# Mutating a minibinder against a PUA domain-containing protein

The chemical problem at this site is to cover exposed hydrophobic side chains while also satisfying the charged and polar groups around them. The target is a PUA domain-containing protein from Phycisphaerae, possibly a single domain of it, and the site spans a helix, strands and several loops. The binder is a helical minibinder of 85 residues. All structures and binding outcomes described here come from computation, and none from measurement.

Target sequence: MSEHLTSRKCWIAHTLRSRGKLIIDDGARIALCEHGKSLLPSGITAVDGTFRKGDTVAVLDRQGREIARGMTNYSAAQVLKIKGLKSTQIAKALGESPYDEVIHRNNMTLR

Starting binder sequence: GPPPGARMTLADARRLFEETVRDLEEMYRRSGRRFDVTEEEARLDLERNFFYRAKPLYGEAMTPEEILELFDRLFEEYVRELRAQ

This is the structural model for those sequences.
Amino acid sequence: MSEHLTSRKCWIAHTLRSRGKLIIDDGARIALCEHGKSLLPSGITAVDGTFRKGDTVAVLDRQGREIARGMTNYSAAQVLKIKGLKSTQIAKALGESPYDEVIHRNNMTLR
Amino acid sequence: GPPPGARMTLADARRLFEETVRDLEEMYRRSGRRFDVTEEEARLDLERNFFYRAKPLYGEAMTPEEILELFDRLFEEYVRELRAQ
């Protein structure tokens, strides 16, 4: 079995299971739910669980209610470093900045 | 969106693939990177983004393997087109 196919089976399994959670502020909740926007680091207040780039994570409001699910562009460790920062600050925090969004709007399903 | 239980046609898969490429090109461009599918990271991004978008729409009727067989076909065409430039 090629390494490509093994890697594919691995990320499919992680994508179909969700254990990670991102808690967002009210501004981000409104942006996601009412304006169809992507989730940016600046809107994230807390990170719960472990997850890798490409995993599905739950997005919770301040009351702990799940309002969305989506594919994360960053690992839990990376999100911990960039939460609350503007997109322009990601490169300084991580050494590179391949994505402005933590979860792209087209990779998100609202509750 | 497609009706519940629909299978993804090649035409549907191509539209989704092209939309996914456009989104990734824009995301990479905003970050000062070139979207280059000969690099493993970019290839995986495209594959995962395509799958994640297809699964909610077609996952009732299609296995992950079936969805990604269409991806692989379209990806091969895409690489071939890039090499022909």

In the starting model, the binder's first helix lies against the target loop containing Pro98, Tyr99 and His104. Its second helix reaches from the target's Trp11 to Lys53, Met71 and Asn107, and its third meets the target helix bearing Arg8 and Ile12. Each round mutates the running best, initially the starting design, and is compared with it.

Round 1. Leu68 to Asp, in the binder's third helix, is a large predicted loss. The leucine rests against the target's Arg8, Trp11 and Ile12, and the variant cannot be placed on the target with confidence. Although aspartate could in principle pair with arginine, putting a charge against two hydrophobic side chains probably costs more than it returns. Leu68 stays.

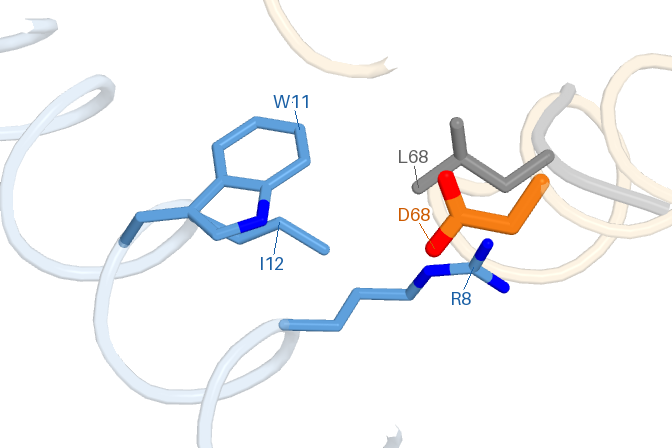
Leu68 to Asp, overlaid on the earlier pose near Arg8, Trp11 and Ile12, with the old side chain gray, the new one orange and target residues blue. Each close-up shows one of several predicted models, with close polar atoms joined by dashes; the discussion ignores those that don't recur across predictions.

Round 2. Asp45 to Glu together with Glu47 to Ser scores far below the running best. In the second helix, Asp45 forms a salt bridge with the target's Lys53 and both touches and hydrogen-bonds to its Tyr99, while Glu47 pairs with the target's Arg8 and lies against Trp11. No reliable complex emerges. One mutation lengthens an acid and the other removes one, but their effects cannot be separated, and neither is kept.

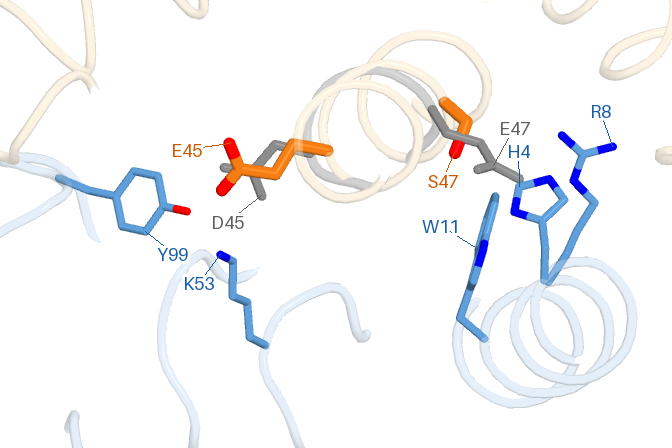
Asp45 to Glu and Glu47 to Ser on the earlier pose, with the target's His4, Arg8, Trp11, Lys53 and Tyr99.

Round 3. Asp45 to Ile is computed to be strongly unfavorable. Isoleucine can supply neither the salt bridge to the target's Lys53 nor the side-chain hydrogen bond to its Tyr99, and the binding mode becomes uncertain. Hydrophobic bulk seems a poor substitute for these polar interactions, so the aspartate remains.

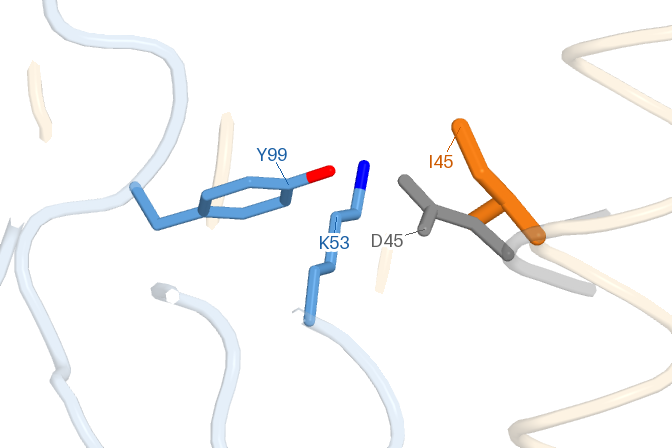
Asp45 to Ile, superposed on the earlier pose beside the target's Lys53 and Tyr99.

Round 4. Arg30 to Tyr gives a predicted loss. From the first helix, the arginine bridges two adjacent target acids, Asp100 and Glu101. The tyrosine variant has no dependable placement, plausibly because a neutral ring cannot balance that concentrated negative charge. Arg30 is retained.

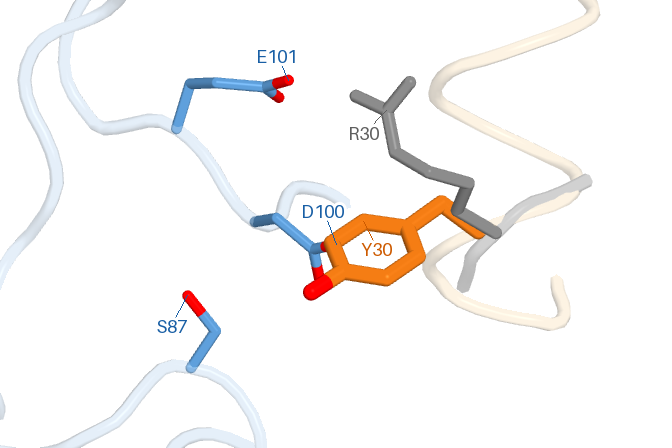
Arg30 to Tyr in the frame of the earlier pose, with the target's Ser87, Asp100 and Glu101.

Round 5. Pro56 to Val scores above the running best. The proline, in the second helix, has no persistent target contact, and the valine only grazes the target's Thr109. Elsewhere, binder Met27, Tyr28 and Phe51 gain contacts with the target's Glu101, Pro98 and Thr15, respectively, while binder Tyr52 leaves the target's Thr56 and Leu68 leaves its Trp11. The benefit may be indirect, since replacing proline restores a backbone NH and could let the helix settle differently. Val56 is carried forward.

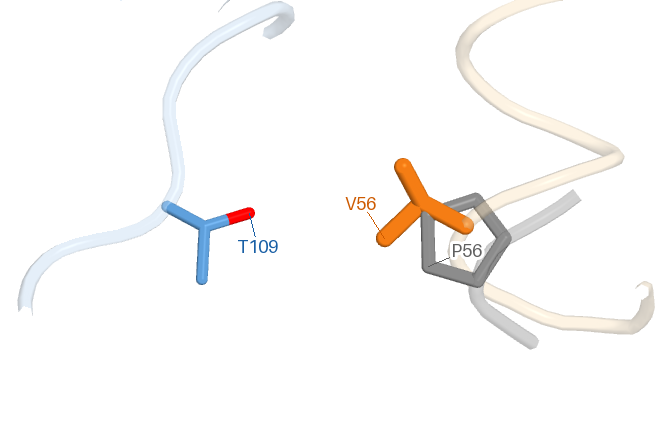
Pro56 to Val, shown with the target's Thr109.

Round 6. Glu47 to Asp brings a large predicted loss. The salt bridge to the target's Arg8 and the contact with its Trp11 give way to a complex that cannot be modelled confidently. Because the charge is unchanged, the likely problem is reach: aspartate is one methylene shorter. The glutamate stays.

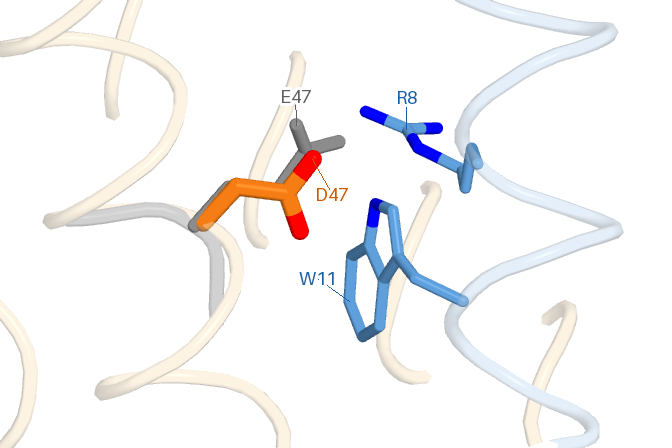
Glu47 to Asp, laid over the earlier pose next to the target's Arg8 and Trp11.

Round 7. Arg53 to His, in the binder's second helix, scores about level with the running best. Both residues touch the target's Asn106 and hydrogen-bond to its Asn107, histidine through a backbone interaction. Binder Tyr52 gains a hydrogen bond to the target's Thr56 and Val56 reaches its Asn107, but binder Asp23 loses the target's His104 and Asn106, and Met27 loses its Glu101. These shifts may offset one another, and the mutation is not adopted.

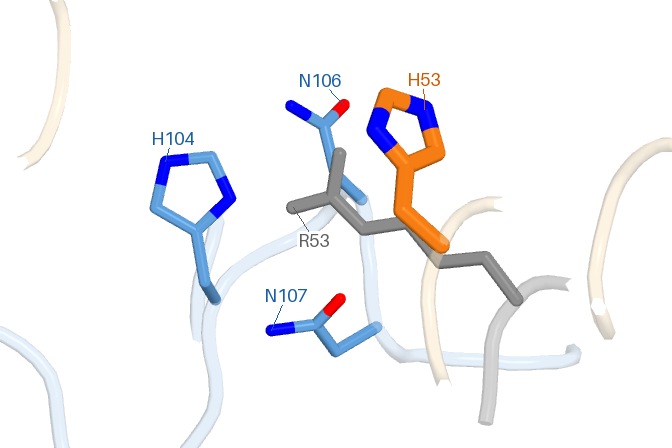
Binder Arg53 to His, with the target's His104, Asn106 and Asn107.

Round 8. Phe51 to Asn is computed to be highly unfavorable. This second-helix ring covers the target's Trp11, Ile12, Thr15 and Leu16, a largely nonpolar patch. With asparagine, the prediction finds no convincing arrangement, which suggests that a small polar amide cannot replace the buried aromatic surface. Phe51 is kept.

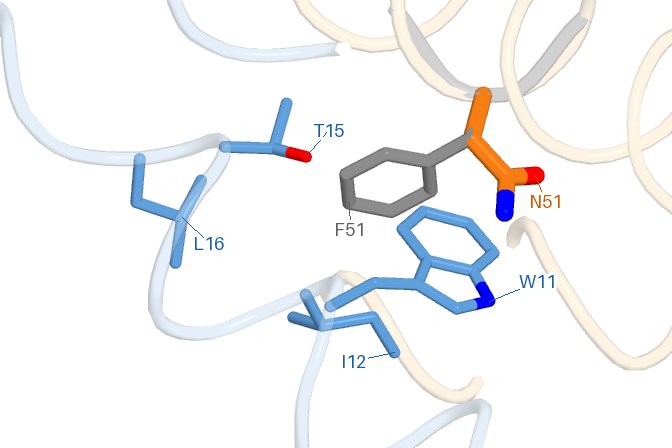
Phe51 to Asn, placed on the earlier pose among the target's Trp11, Ile12, Thr15 and Leu16.

Round 9. Asp23 to Gln scores far below the running best. The first-helix aspartate sits against the target's His104 and hydrogen-bonds to its Asn106, whereas the variant's position is unresolved. Glutamine is longer and uncharged, and either difference could matter. Those contacts also lapse in round 7 without a net penalty, so they may not be the whole explanation. Asp23 remains.

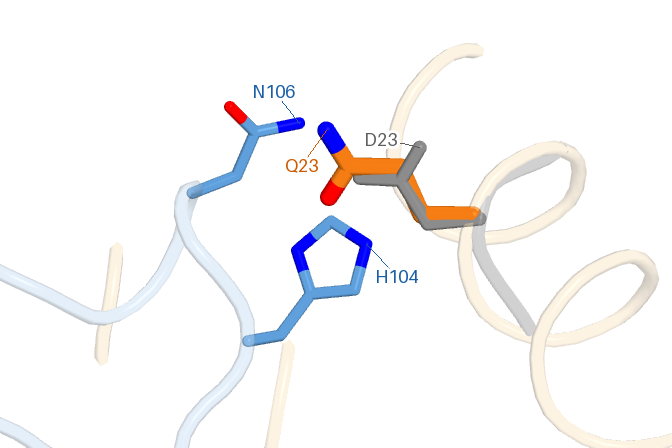
Asp23 to Gln, overlaid on the earlier pose with the target's His104 and Asn106.

Round 10. Glu47 to Leu combined with Phe51 to Glu produces a large predicted loss. The pair removes an acid from the target's Arg8 and puts one where the ring covered its Trp11, Ile12, Thr15 and Leu16. No trustworthy pose results. Both mutations appear mismatched to their surroundings, though their shares of the loss are unknown, and both are discarded.

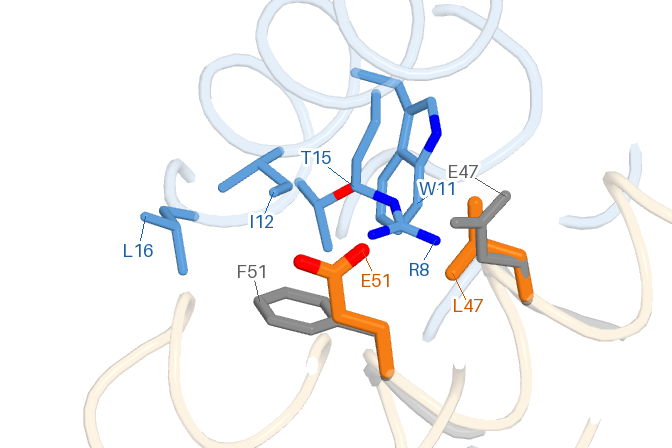
Glu47 to Leu and Phe51 to Glu on the earlier pose, with the target's Arg8, Trp11, Ile12, Thr15 and Leu16.

Round 11. Arg33 to Tyr with Arg43 to Asp is computed to be very unfavorable. Arg33, in a binder loop, only brushes the target's Pro98, and Arg43, in the second helix, hydrogen-bonds to its His4. Such modest contacts do not readily explain why the variant lacks a well-defined pose. Removing two positive charges and adding a negative one may contribute, but neither mutation is isolated. Both arginines stay.

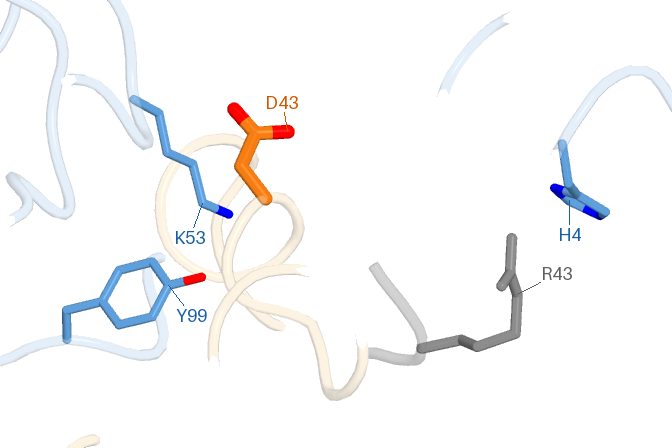
Arg43 to Asp, superposed on the earlier pose with the target's His4, Lys53 and Tyr99.

Round 12. Asn49 to His scores below the running best. This second-helix position keeps its hydrogen bond to the target's Asn107 and adds contact with its Met71. Binder Arg33 gains a salt bridge to the target's Glu96 and Tyr52 regains the target's Thr56, while Met27 and Arg43 lose the target's Glu101 and His4. The contacts give no clear reason for the loss, although the ring may be too bulky here. Histidine is rejected.

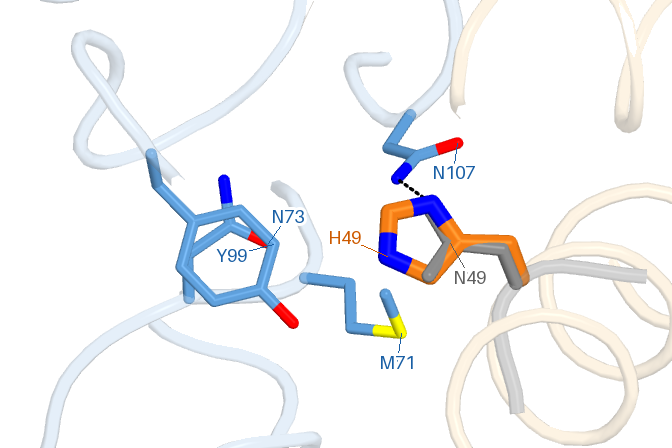
Asn49 to His, with the target's Met71, Asn73, Tyr99 and Asn107.

Round 13. Arg48 to Leu yields no appreciable predicted change. The second-helix arginine lies on the target's Trp11, close to the like charge of its Lys53. Leucine removes that pairing, keeps Trp11 and adds the target's Met71. Binder Ser31 gains a hydrogen bond to the backbone of the target's Tyr99, but Met27 and Arg43 again lose their contacts with Glu101 and His4 on the target. Nonpolar contact from either side chain seems sufficient, and Arg48 is left in place.

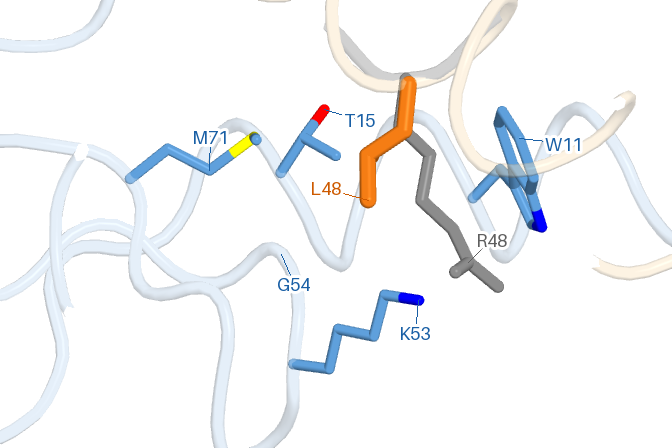
Arg48 to Leu amid the target's Trp11, Thr15, Lys53, Gly54 and Met71.

Round 14. Tyr28 to Phe is a predicted gain. Either ring, projecting from the first helix, rests on the target's Pro98. Binder Ser31 loses a hydrogen bond to the backbone of the target's Ser97, and Phe51 loses contact with its Leu16, so the contacts do not account for the gain. One possibility is that the hydroxyl is costly to bury beside the proline. Phe28 joins the running best.

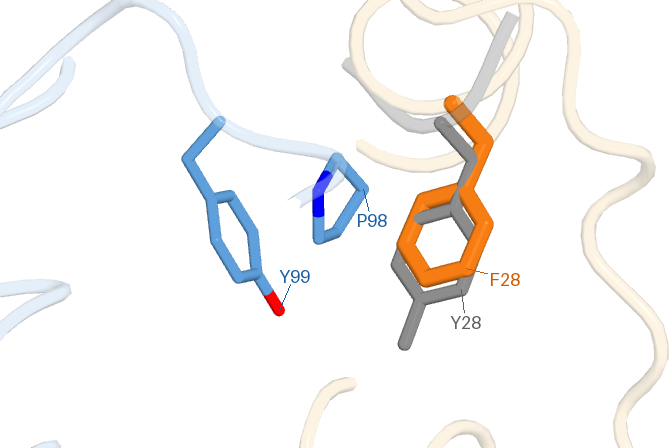
Tyr28 to Phe beside the target's Pro98 and Tyr99.

Round 15. Met27 to Gln is computed to be favorable. In the first helix, methionine touches the target's Tyr99, Glu101 and His104. Glutamine keeps Tyr99 and His104, and binder Leu24 now reaches Tyr99 as well. An amide of similar length may suit this partly polar loop better than a thioether does. Gln27 is carried forward.

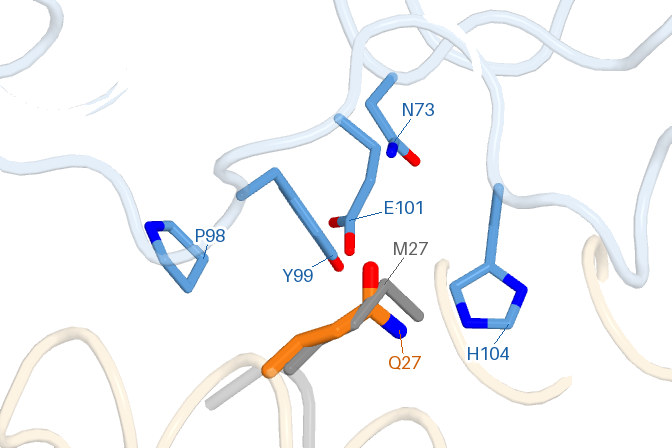
Met27 to Gln, with the target's Asn73, Pro98, Tyr99, Glu101 and His104.

Round 16. Tyr52 to Phe leaves the predicted outcome essentially unchanged. Both second-helix rings lie on the target's Gly70, Met71 and Asn107. Phenylalanine gives up a hydrogen bond to the backbone of the target's Arg69 and exchanges contact with its Thr15 for its Thr56. The ring therefore appears to matter more than the hydroxyl. The running best keeps Tyr52.

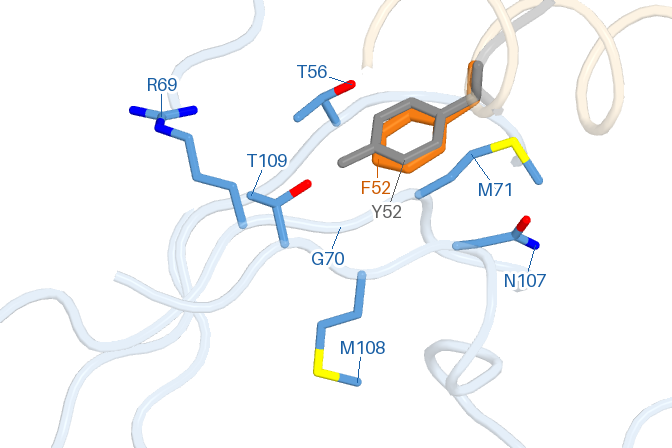
Tyr52 to Phe against the target's Thr56, Arg69, Gly70, Met71, Asn107, Met108 and Thr109.

Round 17. Glu47 to Gln scores far below the running best. Glutamine still touches the target's Trp11 but forms no salt bridge with its Arg8. Binder Arg48 and Glu65 gain the target's Met71 and Ile12, while Asp23 loses its His104, and Leu24 and Gln27 lose its Tyr99. Since the shape is nearly conserved, this points to a need for charge, in addition to the length implied by round 6. Glu47 is retained.

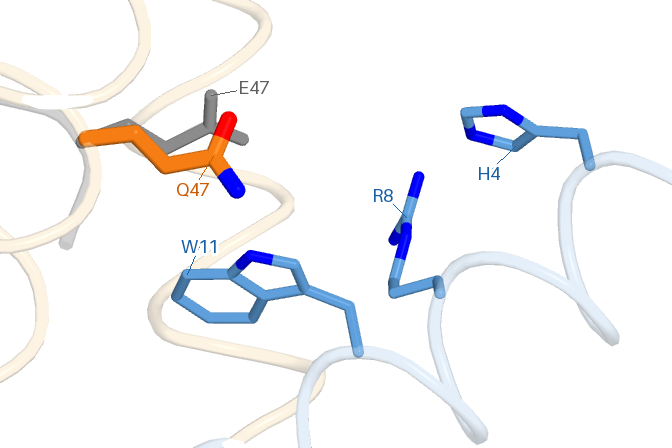
Glu47 to Gln near the target's His4, Arg8 and Trp11.

Round 18. Asn49 to Ser together with Leu68 to Ile gives a predicted gain. Serine preserves the hydrogen bond to the target's Asn107 with a smaller side chain. Isoleucine keeps the target's Arg8 and Ile12, and trades its Trp11 for Leu5 and Lys9. Binder Arg48 and Tyr52 gain the target's Met71 and Leu16, Lys55 hydrogen-bonds to the backbone of its Ile12, and Glu47 leaves its Trp11. A closer overall fit is plausible, but neither mutation can be credited alone. Both are kept.

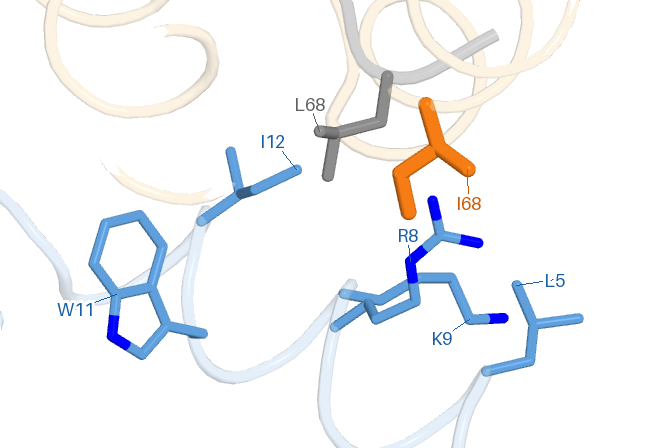
Leu68 to Ile alongside the target's Leu5, Arg8, Lys9, Trp11 and Ile12.

Round 19. Glu47 to Ile is a large predicted loss. The glutamate lies against the target's Arg8 and forms a salt bridge with it, whereas isoleucine makes no lasting target contact. Binder Tyr52 also loses the target's Leu16, and Lys55 loses its Ile12 and Thr15. As with the other replacements here, the likely cause is the absence of a carboxylate at the proper distance from Arg8. The mutation is dropped.

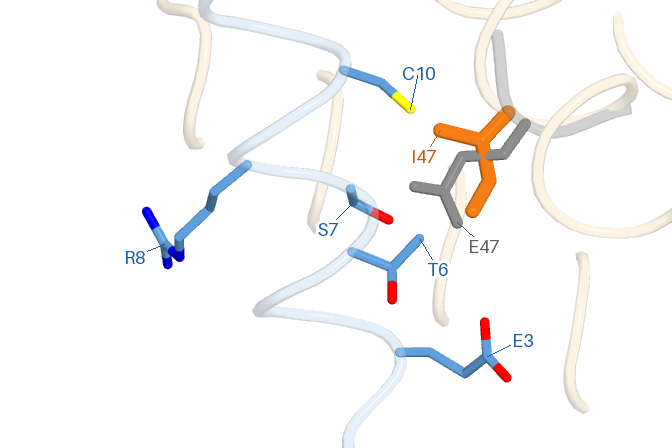
Glu47 to Ile, with the target's Glu3, Thr6, Ser7, Arg8 and Cys10.

The overall best is the design from round 18, which carries Met27 to Gln, Tyr28 to Phe, Asn49 to Ser, Pro56 to Val and Leu68 to Ile. It scores far above the starting design, and its interface is predicted with confidence.

Final binder sequence: GPPPGARMTLADARRLFEETVRDLEEQFRRSGRRFDVTEEEARLDLERSFFYRAKVLYGEAMTPEEIIELFDRLFEEYVRELRAQ

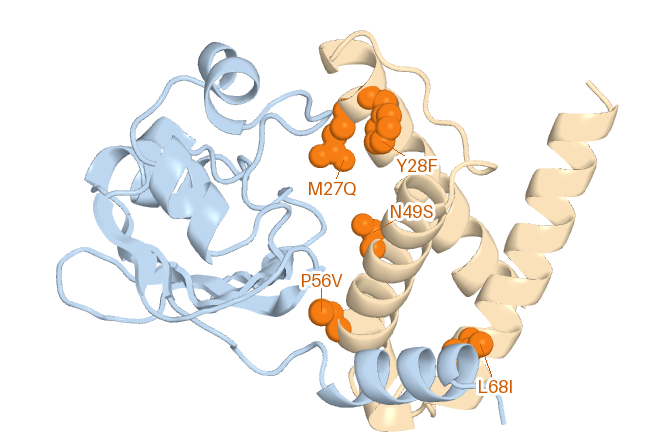
The final complex, with the target pale blue, the binder pale orange and the side chains that differ from the start as orange spheres.

The predictions favor a binder that covers the target's nonpolar surface and places charges precisely around it. Against the target helix, they favor a large hydrophobic residue, Phe51, over Trp11 and Ile12, with an aliphatic residue such as isoleucine at binder position 68. Position 52 suits an aromatic ring, tyrosine or phenylalanine, over the target's Gly70 and Met71, and Phe28 suits its Pro98.

Among the polar positions, the predictions favor Glu47 for the target's Arg8, Asp45 for its Lys53 and Tyr99, Arg30 for its Asp100 and Glu101, and Asp23 beside its His104 and Asn106. They also favor Gln27, which hydrogen-bonds to the target's Glu101 in the final model, a small hydrogen-bonding residue at binder position 49 facing its Asn107, and valine over proline at binder position 56. Binder positions 48 and 53 tolerate leucine and histidine, respectively. The changes to avoid, by these predictions, are shortening or neutralizing Glu47, removing the charges at binder positions 23, 30 and 45, putting histidine at 49, and placing small polar or acidic side chains at 51 or 68.